User: The target is an HTH LytTR-type domain-containing protein from Hymenobacter.

Target sequence: MRLAEVWLFEISGSYTQIYFDQHRPLIPRTLQHLEQRLDGRVFFRANRQQIINLNWVESIEPWFSNTLKIRLRGGPEVEVSRQQSGRFRELLSL

Starting nanobody, numbered sequentially along the chain: QVQLVESGGGLVQAGGSLRLSCAASGSFFGINVMGWYRQAPGKQREVVATSYLLLDTYYADSVKGRFTISRDNDKNTVDLQMNNLKPEDTADYYCRALPEIAPGTYRFYWGQGTQVTVSS

Modelled complex:
């Protein structure tokens, strides 16, 4: 599995689900662990449940309570939390 | 709608130079991020260089010192000066940009690509 193909890491119970192509494998790693290992210029912690690949963001729009809604390749929609929105805006010069 | 059009690709011998250009046109308030990506045959698309408004320019390690990205915000263009080209730089090169298409709303666009072939 190549990291560049991954759109999204998402909490699924005790596991993290990986989204790429038509595949949805589970790994026994926390998002905190992944966040420490992944390139932060490519992978961004959007909220407590999701890490996104910034190379596969398709659109960004304002959302409730000063959050942002993004759409990723393949269709998933992800909310960037209030806590993370400032960092996200800085990364993308918003 | 927004369109990105690349130009400047072609065939060049190793050690040579090329300058790619990407022009953005359409309806938008401004463009926050512009960058260059490439995809070699049988490989995944990878970032080459990214120009931000507020952050330092990013370059992939494989092109540092050889490639220079520059942008002209008046013309809405981003260029990639490629020097000391190597056969490994052979790829389709794509422009990617993040215009603000409505207040607070942004959408990434890709250009159609321009092919660069570096012969030994």
């Amino acid at each position: 599995m190549r990291l560049a193909e991954v759109w999204l890491f998402e909490i699924s119970g005790s596991y993290t689900q990986i989204y790429f192509d038509q595949h949805r494998p589970l790994i026994p790693r926390t998002l905190q662990h992944l966040e420490q290992r992944l390139d932060g210029r490519v992978f961004f912690r959007a909220n407590r449940q999701q890490i996104i690949n910034l190379n596969w963001v398709e659109s960004i729009e304002p959302w409730f309570s000063n959050t942002l809604k993004i759409r990723l390749r393949g269709g998933p929609e992800v909310e960037v939390s209030r806590q993370q929105s400032g960092r996200f805006r800085e990364l993308l010069s918003l | 709608q927004v369109q990105l059009v690349e130009s400047g690709g072609g065939l060049v011998q190793a050690g040579g130079s090329l300058r790619l250009s990407c022009a953005a046109s359409g309806s938008f308030f401004g463009i926050n991020v512009m960058g260059w990506y490439r995809q070699a045959p049988g490989k995944q698309r990878e970032v080459v260089a990214t120009s931000y408004l507020l952050l330092d320019t990013y370059y992939a390690d494989s092109v540092k010192g050889r490639f220079t990205i520059s942008r002209d915000n008046d013309k809405n263009t981003v260029d990639l000066q490629m020097n000391n080209l190597k056969p490994e730089d052979t790829a389709d090169y794509y422009c990617r940009a993040l215009p603000e298409i409505a207040p607070g709303t942004y959408r990434f666009y890709w250009g159609q690509g321009t092919q660069v072939t570096v012969s030994s």

Model: All structures and binding outcomes here are computed predictions, not measurements.

User: What happens when the binder gets arginine in place of Leu54, proline in place of Asp56 and serine in place of Thr105?

Model: Predicted binding stays about level, so the starting design remains the parent, the one on which new swaps are made. Leu54 in CDR2 only grazes target Ser93, and arginine merely brushes that residue and the target's Arg89 and Leu94. Position 56 has no stable contact either way, while serine in CDR3 loosens threonine's contact with target Glu61.

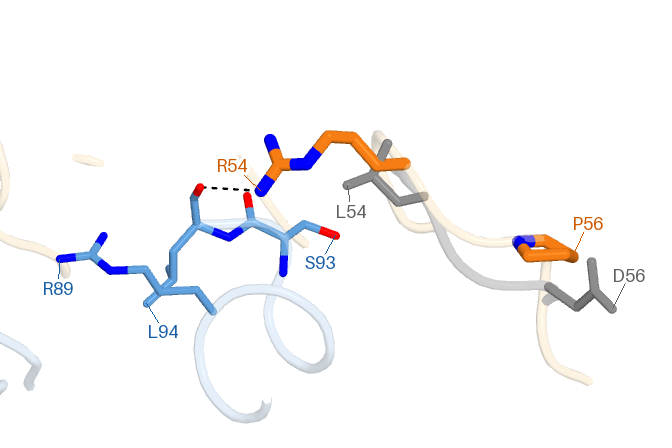
Arginine in place of Leu54 and proline in place of Asp56, with old side chains gray, new ones orange, and target Arg89, Ser93 and Leu94 blue. Dashes in these pictures mark polar contacts in a single prediction; some don't hold up in repeat predictions, and the text doesn't count them.

User: And glutamate in place of Tyr58?

Model: This swap is predicted to leave binding much the same and is not kept. The CDR2 tyrosine rests against target Arg41, and glutamate turns that contact into a salt bridge. However, binder Leu53 loses its hold on target Ser93, which may cancel the benefit of pairing opposite charges.

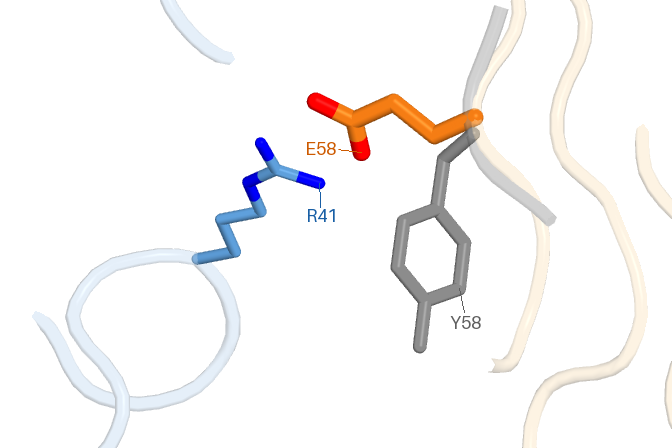
Glutamate in place of Tyr58, with target Arg41.

User: What about asparagine in place of Arg96, tryptophan in place of Leu98 and leucine in place of Tyr106?

Model: Together they are predicted to diminish binding sharply, so the parent stays. In its CDR3, Arg96 hydrogen-bonds to the target backbone at Leu54, Asn55 and Val57, while Leu98 and Tyr106 lie against target Ile60. The new design cannot be placed reliably on the target, and no single swap can be blamed.

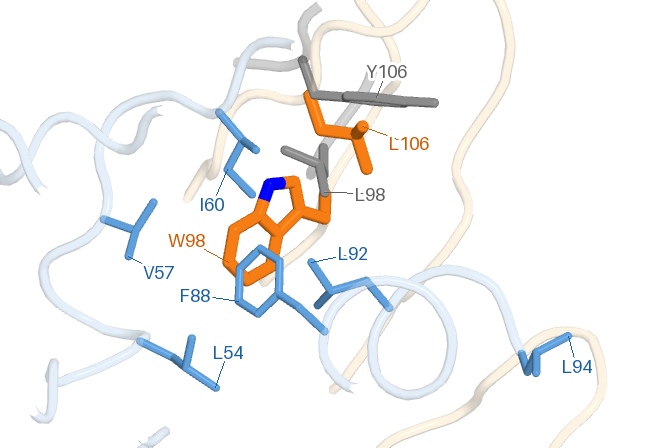
Tryptophan in place of Leu98 and leucine in place of Tyr106, with target residues including Ile60, Leu92 and Leu94.

User: Valine in place of Asn32, with histidine in place of Arg96?

Model: Modelled binding is greatly diminished, and both swaps are dropped. In CDR1, valine touches target Leu94 but cannot make asparagine's side-chain hydrogen bond to the backbone of target Ser93. Histidine keeps none of arginine's contacts, plausibly because it is too short, and the binder shifts position.

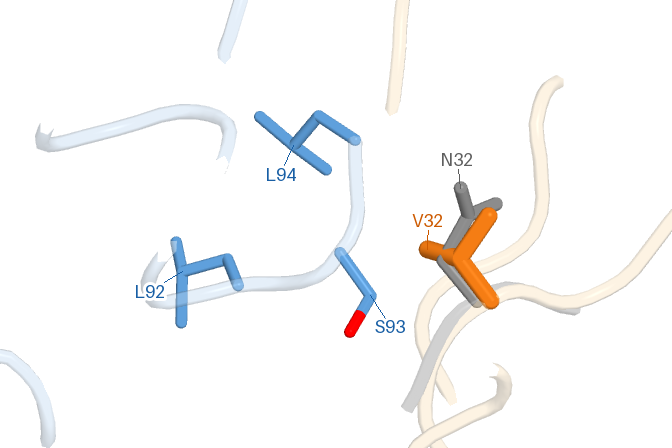
Valine in place of Asn32, with target Leu92, Ser93 and Leu94.

User: How about leucine in place of Asn32, serine in place of Arg96 and histidine in place of Phe108?

Model: The set is predicted to diminish binding steeply, leaving the parent in place. Leucine trades the bond to target Ser93 for nonpolar contact with target Leu92 and Leu94, and serine loses arginine's hydrogen bonds. Histidine in CDR3 retains a backbone bond to target Glu58 but leaves target Val57, and the binder sits differently.

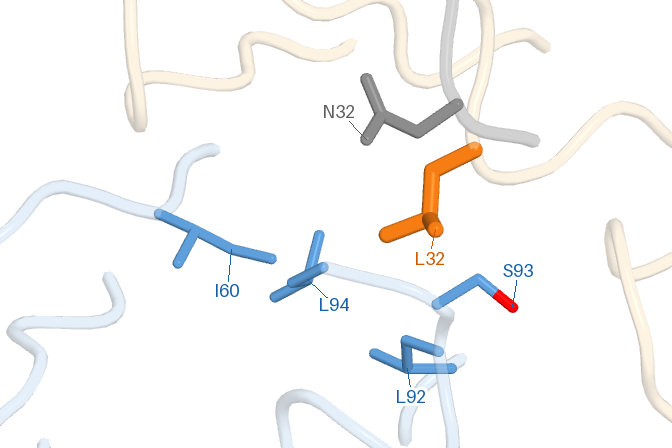
Leucine in place of Asn32, with target Ile60, Leu92, Ser93 and Leu94.

User: What of isoleucine in place of Asn32, asparagine in place of Tyr106 and isoleucine in place of Phe108?

Model: Binding is expected to diminish greatly, so none is kept. The parent's Tyr106 and Phe108 pair backbone to backbone with the target strand at Ile60 and Glu58, and also lie against nonpolar side chains. Removing both rings along with Asn32's amide may undo too much, though no dependable arrangement emerges to show how.

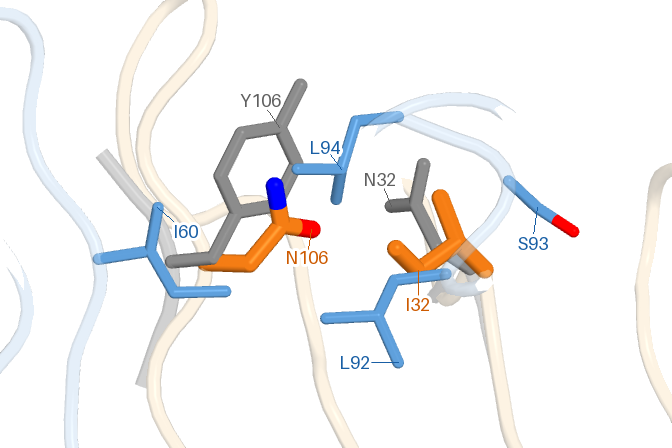
Asparagine in place of Tyr106 and isoleucine in place of Asn32, overlaid on the parent's pose, with target Ile60, Leu92, Ser93 and Leu94.

User: And histidine in place of Phe108 alone?

Model: That is predicted to diminish binding, and phenylalanine stays. Histidine keeps the backbone pairing with target Glu58 and adds a hydrogen bond there, but gives up target Val57. The binder shifts, and its Val33 leaves target Leu92. This site seems to value a more hydrophobic ring above an extra polar bond.

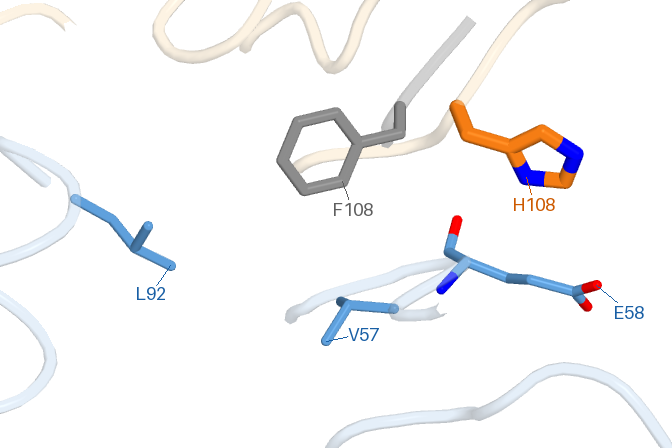
Histidine in place of Phe108, with target Val57, Glu58 and Leu92.

User: And arginine in place of Leu54 alone?

Model: It is predicted to boost binding, and this design becomes the parent. Where leucine only skims target Ser93, the longer, polar arginine settles against it and hydrogen-bonds to the backbone of target Leu94. Binder Asp56 gains a backbone bond to target Arg41, although binder Thr105 slips from target Glu61. The proline or serine in the first design presumably masks this benefit.

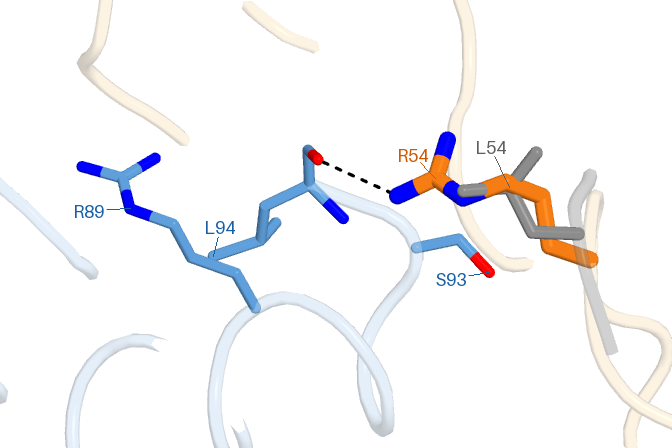
Arginine in place of Leu54, with target Arg89, Ser93 and Leu94.

User: What does methionine in place of Gly104 do?

Model: Predicted binding diminishes, so glycine stays. This CDR3 residue sits at the fringe of target Ile60, Glu61 and Pro62, and methionine makes firmer contact with the proline. That does not explain the loss; perhaps the loop needs glycine's flexibility.

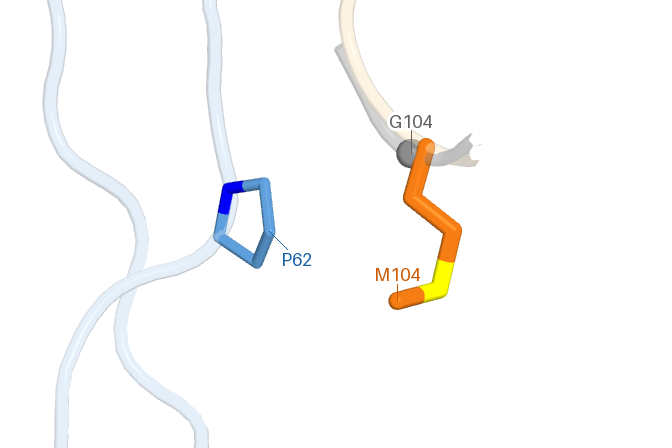
Methionine in place of Gly104, with target Pro62.

User: Glutamine in place of Leu55, with valine in place of Tyr106?

Model: The pair is predicted to diminish binding severely and is discarded. Leu55 in CDR2 nestles against target Glu90 and Leu91, whereas glutamine offers only a hydrogen bond to that glutamate's backbone. Valine preserves tyrosine's contacts with target Ile60 and Leu94, but binder Asn32 and Leu53 loosen their hold on target Ser93. Either swap could contribute.

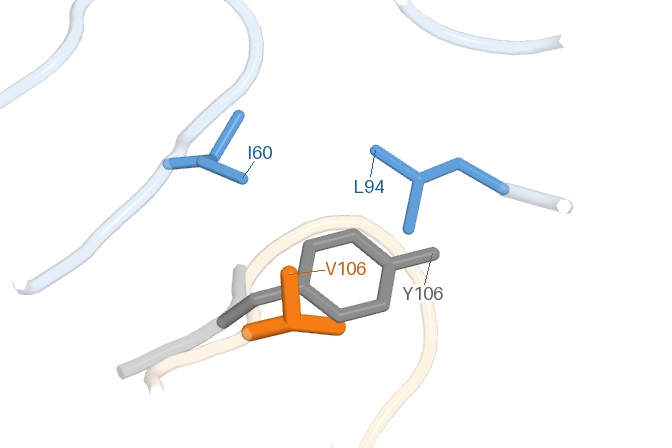
Valine in place of Tyr106, with target Ile60 and Leu94.

User: What about just isoleucine in place of Tyr106?

Model: The prediction is diminished binding, so tyrosine remains. Isoleucine keeps the backbone bond to target Ile60 and the contact with target Leu94, but no longer presses against Ile60. Binder Leu53 also loses its bond to target Ser93. Hydrophobic character alone is apparently not enough here, and tyrosine's shape may matter.

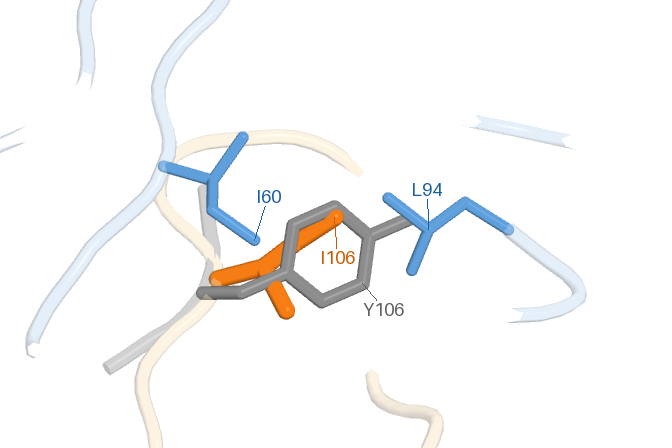
Isoleucine in place of Tyr106, with target Ile60 and Leu94.

User: And alanine in place of both Arg54 and Asp56?

Model: Computed binding diminishes sharply, and the parent is unchanged. Ala54 hardly reaches target Ser93 and loses the bond to target Leu94. Position 56 loses its bond to target Arg41; since that bond uses the binder's backbone, the swaps may be altering how the loop sits.

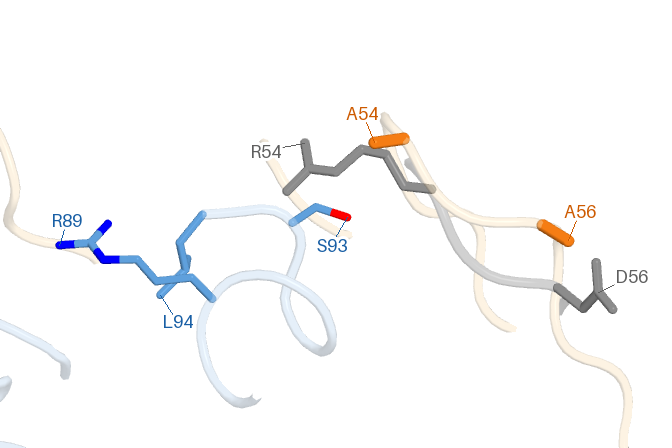
Alanine in place of Arg54 and Asp56, with target Arg89, Ser93 and Leu94.

User: How do glycine in place of Val33, asparagine in place of Leu98 and tyrosine in place of Arg107 fare?

Model: They are predicted to diminish binding greatly and are not kept. Glycine abandons valine's contact with target Leu92, and asparagine loses leucine's with target Ile60. Tyrosine meets target Ser59 more fully than arginine does, but that seems a poor exchange for hydrophobic packing. Binder Asn32's hydrogen bond also moves from target Ser93 to Leu92.

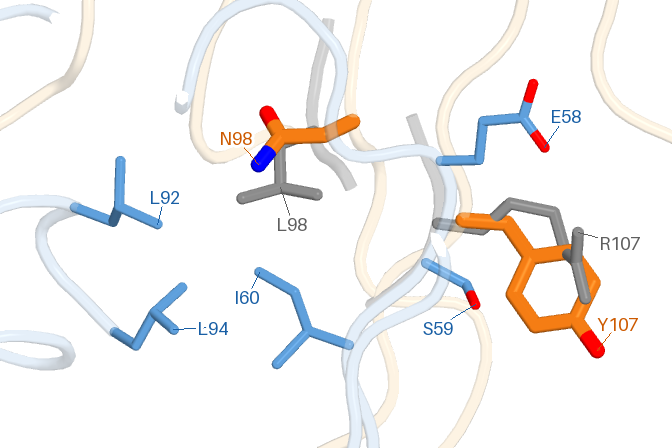
Tyrosine in place of Arg107 and asparagine in place of Leu98, with target Glu58, Ser59, Ile60, Leu92 and Leu94.

User: Aspartate in place of Thr57, with alanine in place of Pro99?

Model: This pair is predicted to boost binding, and both join Arg54 in the new parent. Their own contacts do not explain it: position 57 still only brushes target Arg41, and position 99 has no lasting contact before or after. The effect may be indirect, as binder Tyr52 now leans on target Arg41 and binder Tyr58 hydrogen-bonds to target Asp39.

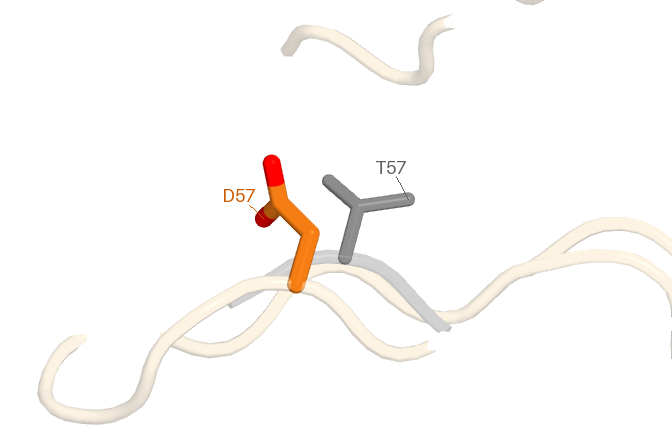
Aspartate in place of Thr57, with no target residue near enough to draw.

User: What about leucine in place of Thr105?

Model: Little change in binding is predicted, so threonine stays. It skirts target Ile60, Glu61 and Pro62, while leucine rests on Glu61. A nonpolar side chain probably gains little against that charged residue.

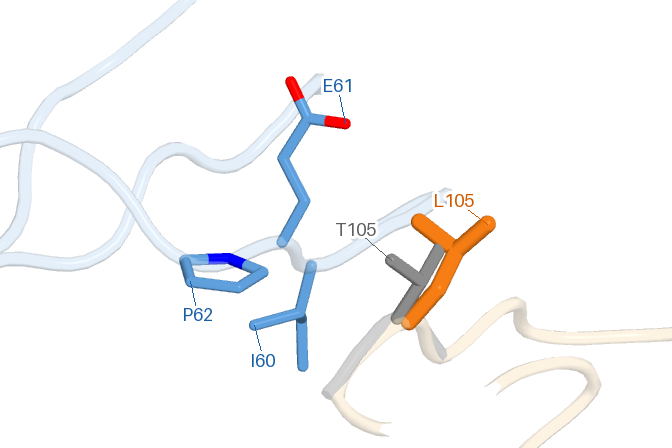
Leucine in place of Thr105, with target Ile60, Glu61 and Pro62.

User: And phenylalanine in place of both Tyr58 and Tyr106, with tyrosine in place of Leu98?

Model: Expected binding is heavily diminished, and the parent stands. Phenylalanine lacks the hydroxyl that Tyr58 can offer target Asp39. A bulkier residue at 98 might crowd target Ile60 and Leu92, near where binder Tyr106 meets target Ile60 and Leu94. These remain guesses, because the modelled placement is unreliable.

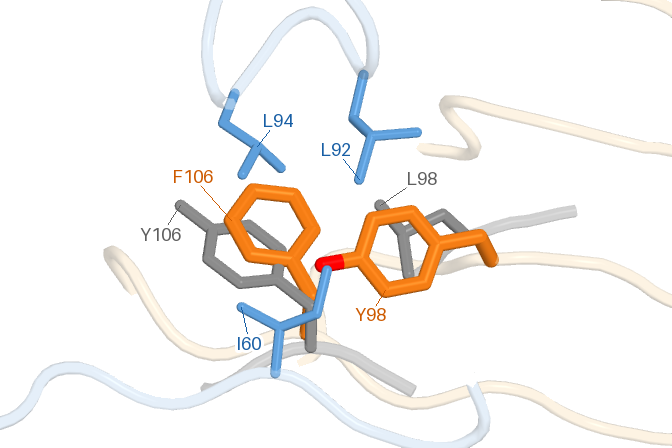
Phenylalanine in place of Tyr106 and tyrosine in place of Leu98, with target Ile60, Leu92 and Leu94.

User: What about lysine in place of Phe29, asparagine in place of Tyr58 and tyrosine in place of Phe108?

Model: The combination is predicted to boost binding, and all three are carried forward. Position 29 has no stable target contact either way, and Asn58 gives up the bond to target Asp39, only skimming target Arg41 and Val42. Tyr108 loses target Leu92 but keeps the pairing with target Glu58 and, unlike histidine, the contact with target Val57. Binder Tyr37 now lies against target Trp56. No single swap can take the credit.

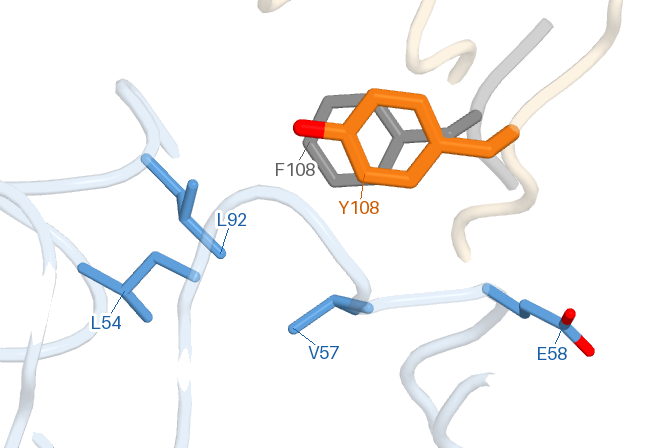
Tyrosine in place of Phe108, with target Leu54, Val57, Glu58 and Leu92.

User: Which design is best overall?

Model: The one carrying Lys29, Arg54, Asp57, Asn58, Ala99 and Tyr108. Together these are predicted to boost binding greatly over the start, with a confidently modelled interface.

Its sequence: QVQLVESGGGLVQAGGSLRLSCAASGSFKGINVMGWYRQAPGKQREVVATSYLRLDDNYADSVKGRFTISRDNDKNTVDLQMNNLKPEDTADYYCRALAEIAPGTYRYYWGQGTQVTVSS

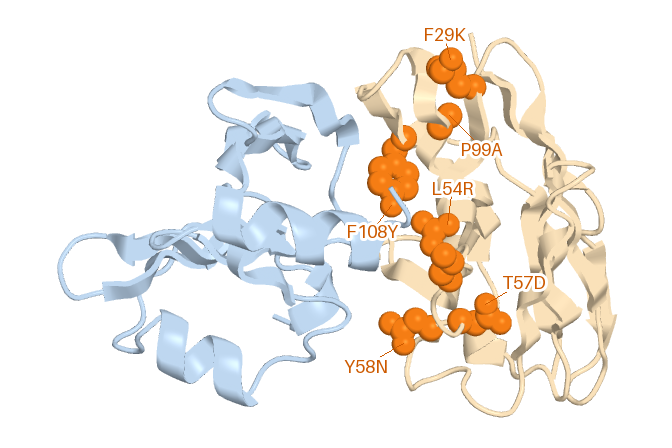
The whole final complex, with the target pale blue, the binder pale orange and side chains that differ from the start as orange spheres.

User: So what does this target want from a binder?

Model: The predictions favor a CDR3 that pairs its backbone with target Glu58 and Ile60, using tyrosine at 106 and phenylalanine or tyrosine at 108. They also appear to favor binder Arg96 and Asn32 for hydrogen bonds to the target backbone, and nonpolar Val33, Leu55 and Leu98 against target Leu92, Leu91 and Ile60 respectively, though those positions change only in combinations.

In CDR2, the backbones of Leu53 and Asp56 hold target Ser93 and Arg41. Arginine is favored over leucine at 54, even though its contacts are not steady in the final complex. The binder's framework residues Tyr37, Arg45 and Trp110 gather around target Trp56.

The predictions argue against histidine at 108, isoleucine at 106, methionine at 104, and combinations that remove Arg96 or Leu98. A new salt bridge or hydrogen bond is no assurance of a predicted gain when existing contacts are lost with it.